A loop cysteine, set among charged side chains beside a helix, marked the site that this antibody Fv faced on a cystatin domain-containing protein from Chelicerata. All structures were computed, so every effect on binding described here is a prediction and not a measurement.

Target sequence: MPLCGGLSEEVKDADDTVREICEKVRAEVEAKLEKCFPEFTPVKYRTQLVNGINYFVKVHVGDNQHIHVRAHKAFQGEITFSAVQEGKTLEDPLEHFQ

Starting design: VH: QVQLQESGPGLVKPSETLSLTCTVSGFSISRADWHWVRQAPGKGLEWLGVIYSGGSTRYNTPFTSRLTISVDTSKNQFSLKLSSVTAADTAVYYCARDNKGAMDHWGQGTLVTVSS VL: EIVLTQSPDFQSVTPKEKVTITCRASQSVDNELHWYQQKPDQSPKLLIKHATTLVSGIPSRFSGSGSGTDFTLTINSLEAEDAATYYCQQQDRKPLTFGQGTKLEIK

Numbering is sequential along each chain and follows no antibody scheme. Binder residues are marked VH or VL, and unmarked numbered residues belong to the target. Each variant was made from the best design up to that point, called the parent.

At the start, VH Asp33 and VH Tyr52 met the target helix around Arg26 and Glu30, while the VL loops and VH Lys100 lay along the stretch from Lys35 to Glu39.

## Variant 1: VL 92

VL p.Asp92Ile replaced a CDR-L3 aspartate that formed a salt bridge with Lys35 and a backbone-to-backbone hydrogen bond with Cys36. With this substitution, the binder's predicted hold on the target was essentially unchanged, and the parent was kept.

The backbone bond survived, but Lys35 lost its salt bridges to both this position and VL Asp30. A new hydrogen bond from VL Arg93 to the Glu34 backbone may have compensated, or the bridges may have been worth little.

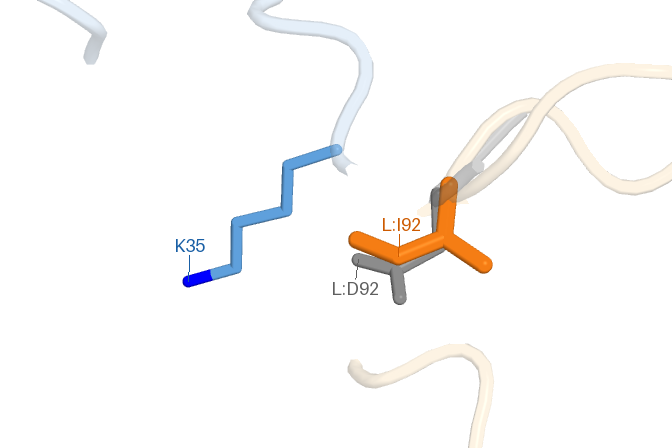
VL p.Asp92Ile beside Lys35, with the old side chain in gray, the new one in orange and the target residue in blue. These views use one predicted model apiece and draw its polar contacts as dashes; the description keeps to bonds found in a majority of the models.

## Variant 2: VL 94

VL p.Lys94Met changed a CDR-L3 lysine that paired with Glu30 and rested against Cys36. In the model it appeared to improve binding greatly, and the variant became the parent.

Methionine kept the Cys36 contact, and VH Arg58 took over the salt bridge to Glu30. VH Tyr52 lost its packing against Glu30, as did VL Glu32 against Pro38. A nonpolar side chain probably suited the cysteine better, while the glutamate still had a positive partner.

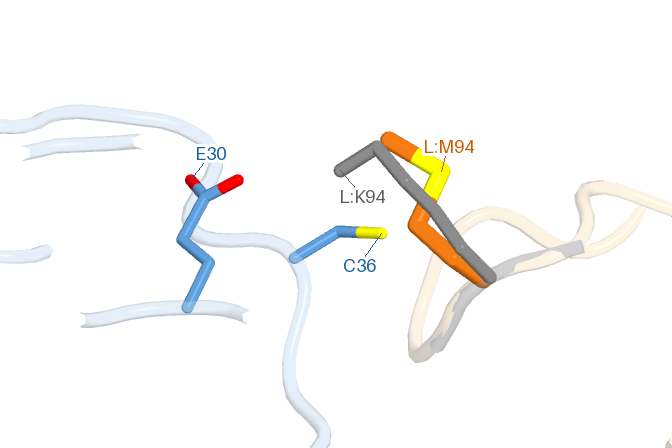
VL p.Lys94Met with target Glu30 and Cys36.

## Variant 3: VL 32

VL p.Glu32Tyr removed a CDR-L1 negative charge that lay close to another on Asp63. Compared with the parent, it was predicted to reduce affinity and was dropped.

Tyrosine found no lasting contact with the target, although VH Tyr52 returned to packing against Glu30 and VH Ser53 gained a hydrogen bond to Glu23. These changes did not explain the loss.

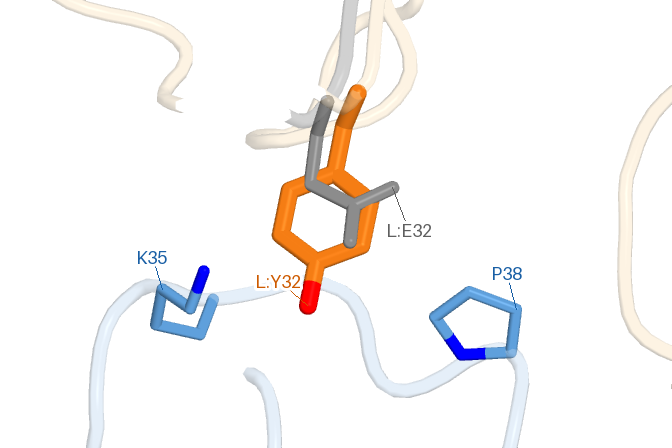
VL p.Glu32Tyr with target Lys35 and Pro38.

## Variant 4: VL 30 and 93

VL p.Asp30Tyr + VL p.Arg93Val replaced a CDR-L1 aspartate paired with Lys35 and a CDR-L3 arginine that only grazed Glu34, Lys35 and Cys36. Against the parent, the pair likely lost on predicted binding by a wide margin, and it was discarded.

Tyrosine gave up the salt bridge and merely brushed Lys35, while valine scarcely reached Glu34 and Cys36. Two uncharged replacements may have matched this charged loop poorly, but their effects could not be separated.

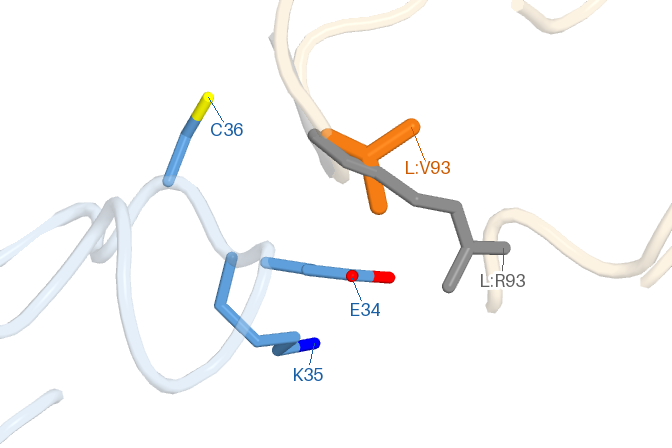
VL p.Arg93Val with target Glu34, Lys35 and Cys36.

## Variant 5: VH 56 and VL 92

VH p.Ser56Asn + VL p.Asp92Ala altered a CDR-H2 serine at the fringe of Glu23 and Ala27, along with the aspartate that engaged Lys35 and Cys36. With both in place, the modelled hold stayed about the same, so the parent remained.

Asparagine lay against Ala27 and hydrogen-bonded to the Lys24 backbone, and VH Lys100 gained a salt bridge with Glu39. Alanine kept the Cys36 backbone bond, but Lys35 again lost both bridges. The gains and losses may have cancelled, or all may have been small.

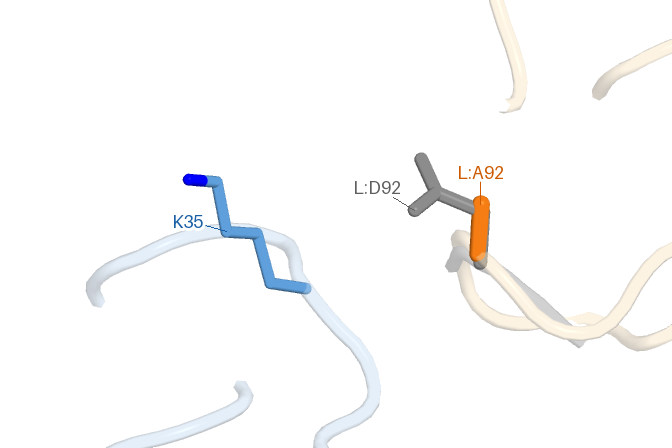
VL p.Asp92Ala with target Lys35.

## Variant 6: VH 100 and VL 92

VH p.Lys100Met + VL p.Asp92Trp exchanged the CDR-H3 lysine lying against Glu39 and the aspartate bonded to Lys35 and Cys36. The combination appeared to impair computed binding severely and was not kept.

The binder could no longer be placed reliably, so no new contacts could be read. Since isoleucine and alanine had been tolerated at VL 92, the bulk of tryptophan or the loss of lysine near an acidic residue were plausible causes.

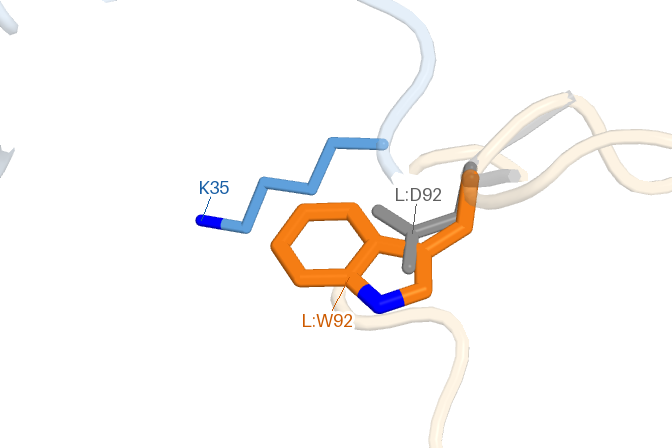
VL p.Asp92Trp with target Lys35.

## Variant 7: VL 30 and 32

VL p.Asp30Phe + VL p.Glu32Arg replaced two CDR-L1 acids, the first paired with Lys35 and the second near Asp63. The variant was predicted to roughly preserve the parent's affinity and was not adopted.

Arginine formed a salt bridge with Asp63 and leaned on Pro38, and VH Arg58 added a hydrogen bond to the Lys35 backbone. Phenylalanine hardly met Lys35. A better charge match at VL 32 may have offset a poorer one at VL 30.

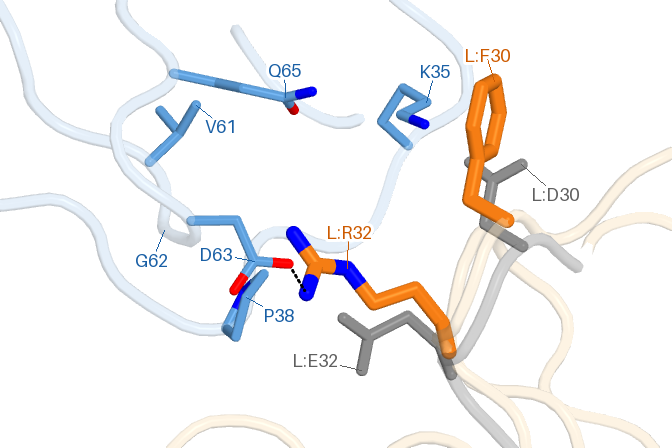
VL p.Asp30Phe + VL p.Glu32Arg with target residues including Lys35, Pro38 and Asp63.

## Variant 8: VH 58 and VL 91

VH p.Arg58Phe + VL p.Gln91Met changed the CDR-H2 arginine that covered Ala27 and paired with Glu30, plus a CDR-L3 glutamine in faint contact with Cys36. Against the parent, it likely lost heavily on modelled binding and was set aside.

No dependable binding arrangement emerged. With methionine at VL 94, removing the arginine took away the remaining salt-bridge partner of Glu30. That was a reasonable explanation, although the second substitution could also have contributed.

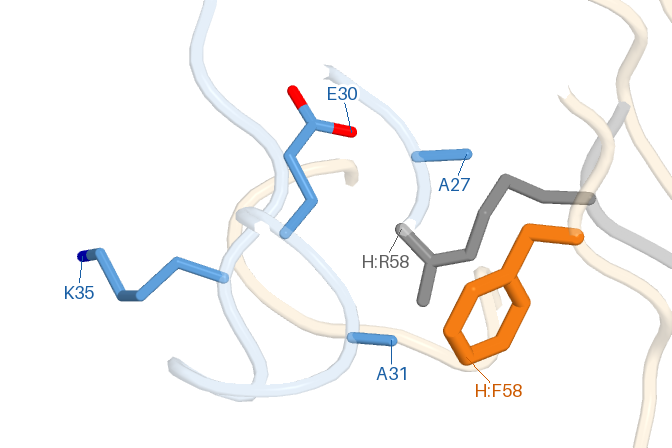
VH p.Arg58Phe with target Ala27, Glu30, Ala31 and Lys35.

## Variant 9: VL 93 and 94

VL p.Arg93Ile + VL p.Met94Ile replaced the arginine skimming Glu34, Lys35 and Cys36 and the methionine resting on Cys36. With these substitutions, the predicted hold loosened sharply, and the parent stood.

The binder's placement was too uncertain to assign contacts. Adjacent beta-branched residues may have strained CDR-L3, or the arginine, also removed in variant 4, may have mattered more than its light contacts suggested.

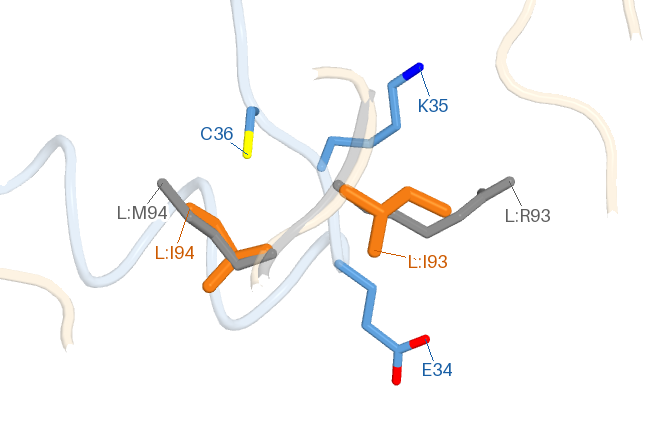
VL p.Arg93Ile + VL p.Met94Ile laid onto the parent's pose, with target Glu34, Lys35 and Cys36.

## Variant 10: VL 32 and 94

VL p.Glu32Lys + VL p.Met94Ile reversed the charge near Asp63 and reshaped the side chain on Cys36. The pair appeared to improve predicted binding, and both substitutions entered the new parent.

Lysine formed a salt bridge with Asp63, and isoleucine stayed against Cys36. VH Tyr52 gained packing with Glu30 and VL Asp92 with Lys35, though VL Arg93 now lay near the like charge of Lys35. Turning repulsion into attraction was a plausible source of the gain, but the lysine was not tested alone. Isoleucine at VL 94 was evidently tolerable here, which pointed suspicion in variant 9 toward VL 93.

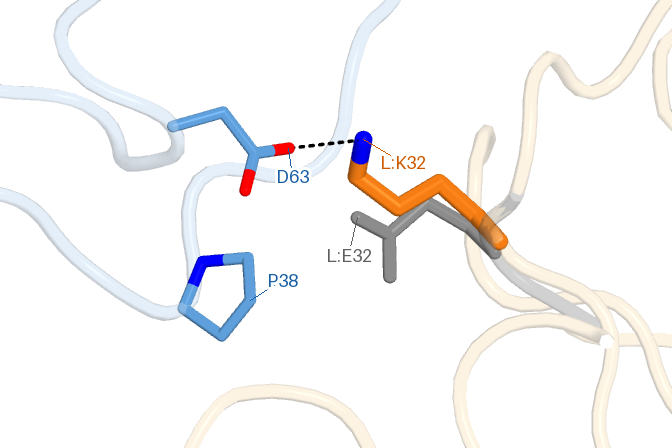
VL p.Glu32Lys with target Pro38 and Asp63.

## Variant 11: VL 93

VL p.Arg93Phe removed the positive charge that sat close to Lys35. Compared with the parent, it was predicted to reduce affinity greatly and was rejected.

Phenylalanine settled against Lys35, while VL Asp92 lost its packing there. That modest exchange did not account for so large a drop. The arginine may have supported the loop's conformation or offered longer-range attraction to a mostly acidic site.

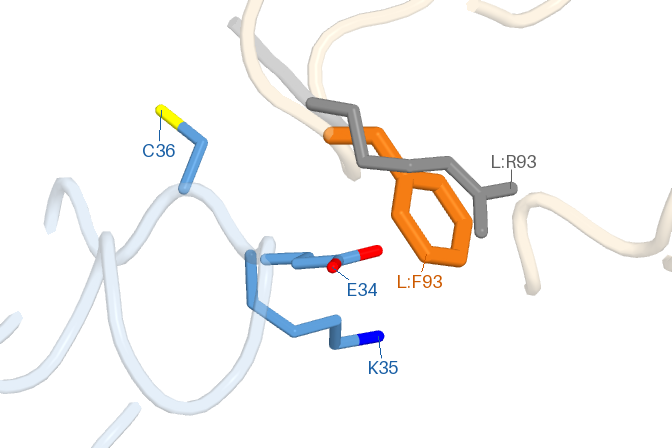
VL p.Arg93Phe with target Glu34, Lys35 and Cys36.

## Variant 12: VL 92

VL p.Asp92Glu lengthened the acid that lay against Lys35, paired with its charge and shared a backbone bond with Cys36. It likely tied with the parent on predicted binding and was not carried forward.

Glutamate retained only the backbone bond. Nearby, VL Gln91 closed onto Cys36, and VL Arg93 traded its proximity to Lys35 for a salt bridge with Glu34. As with isoleucine and alanine, the bridge from VL 92 to Lys35 seemed replaceable.

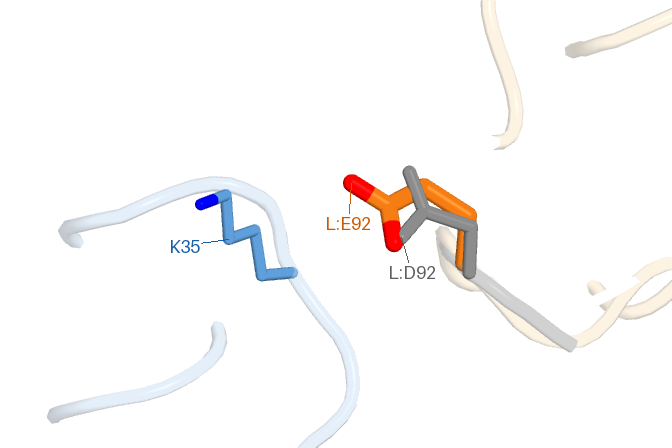
VL p.Asp92Glu with target Lys35.

## Variant 13: VH 100 and VL 31

VH p.Lys100Ser + VL p.Asn31Lys replaced the lysine against Glu39 and a CDR-L1 asparagine that just reached Asp63. With this pair, the computed hold loosened, and the parent was retained.

Serine only brushed Pro38, the new lysine made no stable contact, and VL Lys32 came near the like charge of Lys35. The variant probably gave up a useful CDR-H3 contact without gaining one in CDR-L1.

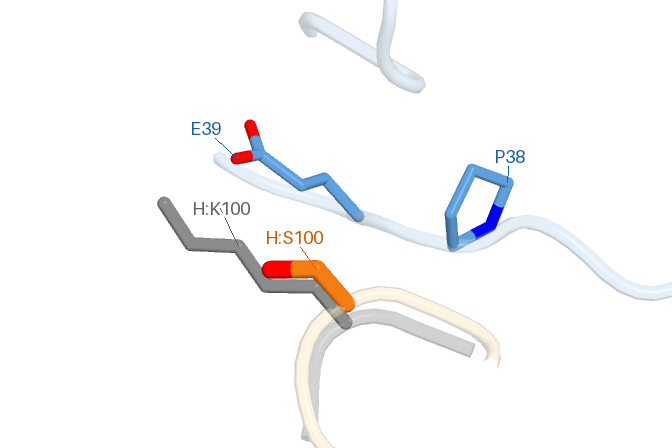
VH p.Lys100Ser with target Pro38 and Glu39.

## Variant 14: VH 56 and VL 32

VH p.Ser56Ile + VL p.Lys32Tyr changed the serine bordering Glu23 and Ala27 and the lysine paired with Asp63. Together they appeared to impair modelled binding badly, and the variant was dropped.

Isoleucine met Ala27, which VH Arg58 no longer covered. Tyrosine lay on Pro38 but could not replace the salt bridge. Losing that bridge was the likelier cause, and tyrosine had already fared poorly at VL 32 on its own.

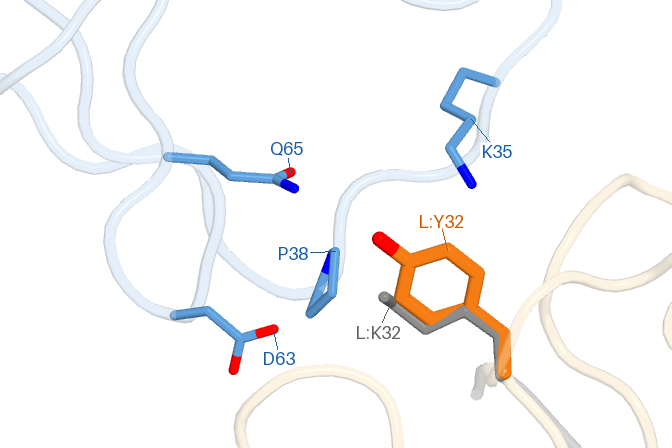
VL p.Lys32Tyr with target Lys35, Pro38, Asp63 and Gln65.

## Variant 15: VH 56 and VL 94

VH p.Ser56Ile + VL p.Ile94Met replaced the same serine near Glu23 and Ala27 and returned the residue on Cys36 to methionine. Compared with the parent, the variant was predicted to enhance affinity, and it became the new parent.

VH Ile56 made only glancing contact with Glu23 and Ala27. Methionine lay against Cys36, now joined by VL Gln91, while packing was lost between VH Arg58 and Ala27 and between VL Asp92 and Lys35. Flexible methionine may have fitted the cysteine better than a branched side chain, though neither substitution was isolated. The result also supported VL Tyr32 as the liability in variant 14.

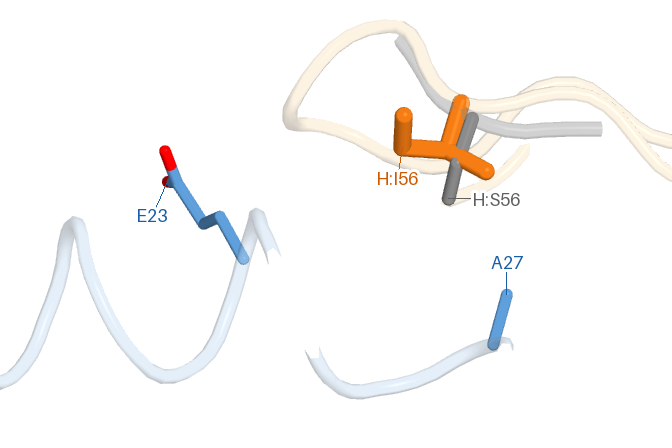
VH p.Ser56Ile with target Glu23 and Ala27.

## Variant 16: VH 53 and 100

VH p.Ser53Gly + VH p.Lys100Ser trimmed a CDR-H2 serine at the edge of Glu23 and the lysine on Glu39. Against the parent, the pair likely lost by a large margin on computed binding and was discarded.

Glycine had no persistent contact, and serine scarcely reached Pro38 and Glu39. VH Tyr52 lost its packing with Glu30, VL Gln91 its packing with Cys36, and VL Asp30 its bridge to Lys35, while VL Lys32 gained contact with Pro38. A shorter CDR-H3 side chain, a more flexible CDR-H2, or both may have unsettled the wider interface.

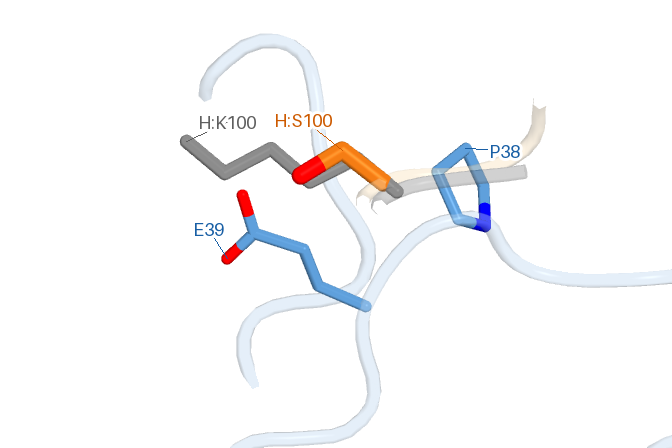
VH p.Lys100Ser with target Pro38 and Glu39.

## Variant 17: VH 52 and VL 94

VH p.Tyr52Trp + VL p.Met94Leu replaced the CDR-H2 tyrosine that lay across Arg26 and Glu30, hydrogen-bonding to the latter, and the methionine on Cys36. With these substitutions, the predicted hold loosened, and the parent was kept.

The binder shifted. Tryptophan covered Ala27, Glu30 and Ala31 and still hydrogen-bonded to Glu30. Leucine moved to Glu34, making packing and backbone contacts, and VH Ile56 met Ala27 and Glu28. However, the bridges from VH Arg58 to Glu30 and from VL Asp30 to Lys35 broke, VH Lys100 left Glu39, and VH Asp33 approached the like charge of Glu30. The new packing probably did not repay the disrupted charge pairing.

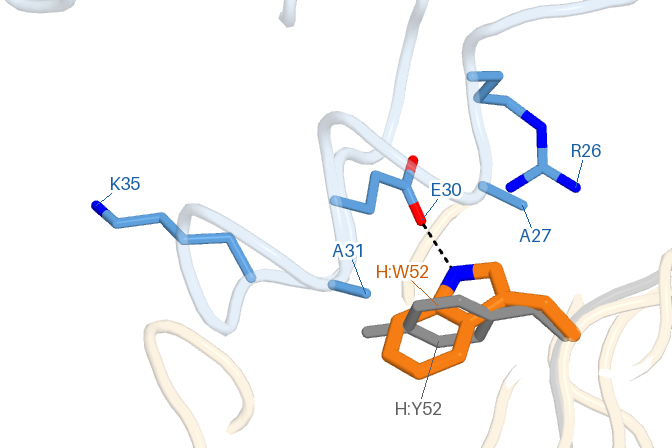
VH p.Tyr52Trp, with the parent laid onto the new pose, beside target Arg26, Ala27, Glu30, Ala31 and Lys35.

## The resulting design

Variant 15 was the best design overall and was predicted to bind far better than the start, from which it differed by VH p.Ser56Ile + VL p.Glu32Lys + VL p.Lys94Met. Its interface was modelled with confidence.

Final design: VH: QVQLQESGPGLVKPSETLSLTCTVSGFSISRADWHWVRQAPGKGLEWLGVIYSGGITRYNTPFTSRLTISVDTSKNQFSLKLSSVTAADTAVYYCARDNKGAMDHWGQGTLVTVSS VL: EIVLTQSPDFQSVTPKEKVTITCRASQSVDNKLHWYQQKPDQSPKLLIKHATTLVSGIPSRFSGSGSGTDFTLTINSLEAEDAATYYCQQQDRMPLTFGQGTKLEIK

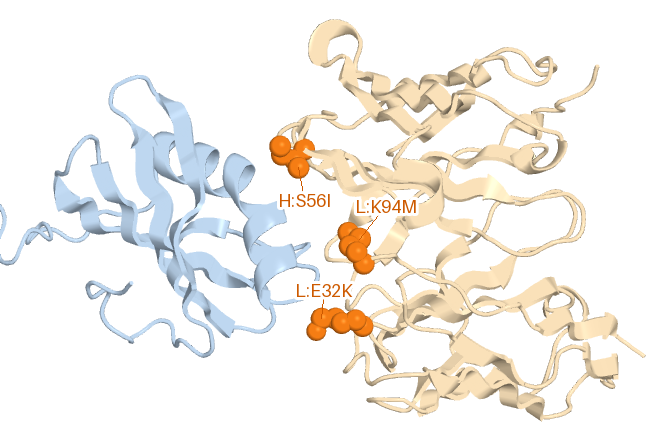
The whole final complex, with the target in pale blue, the binder in pale orange and the side chains that differ from the start as orange spheres.

## What the predictions favored

The predictions favored nonpolar contact at Cys36 surrounded by complementary charges. Methionine in place of lysine at VL 94 gave the only gain traceable to a single substitution, with VH Arg58 then pairing with Glu30. At VL 32, a lysine facing Asp63 belonged to the best designs.

On the helix, VH Asp33 paired with Arg26, though it was never varied, and VH Tyr52 supplied an aromatic surface and a hydrogen bond to Glu30. Along the loop, VL Gln91 shared Cys36, the long side chain of VH Lys100 reached Glu39, and VL Asp30 and VL Asp92 paired with Lys35. VL 92 tolerated isoleucine, alanine or glutamate, each keeping the backbone bond to Cys36.

The predictions argued against tyrosine at VL 32 and hydrophobic replacements for VL Arg93, despite that arginine's sparse contacts. Variants that removed VH Lys100 or VH Arg58, or put tryptophan at VH 52 or VL 92, also fared worse, though always alongside a second substitution. Overall, they favored keeping the charged side chains around the cysteine over trading them for hydrophobic bulk.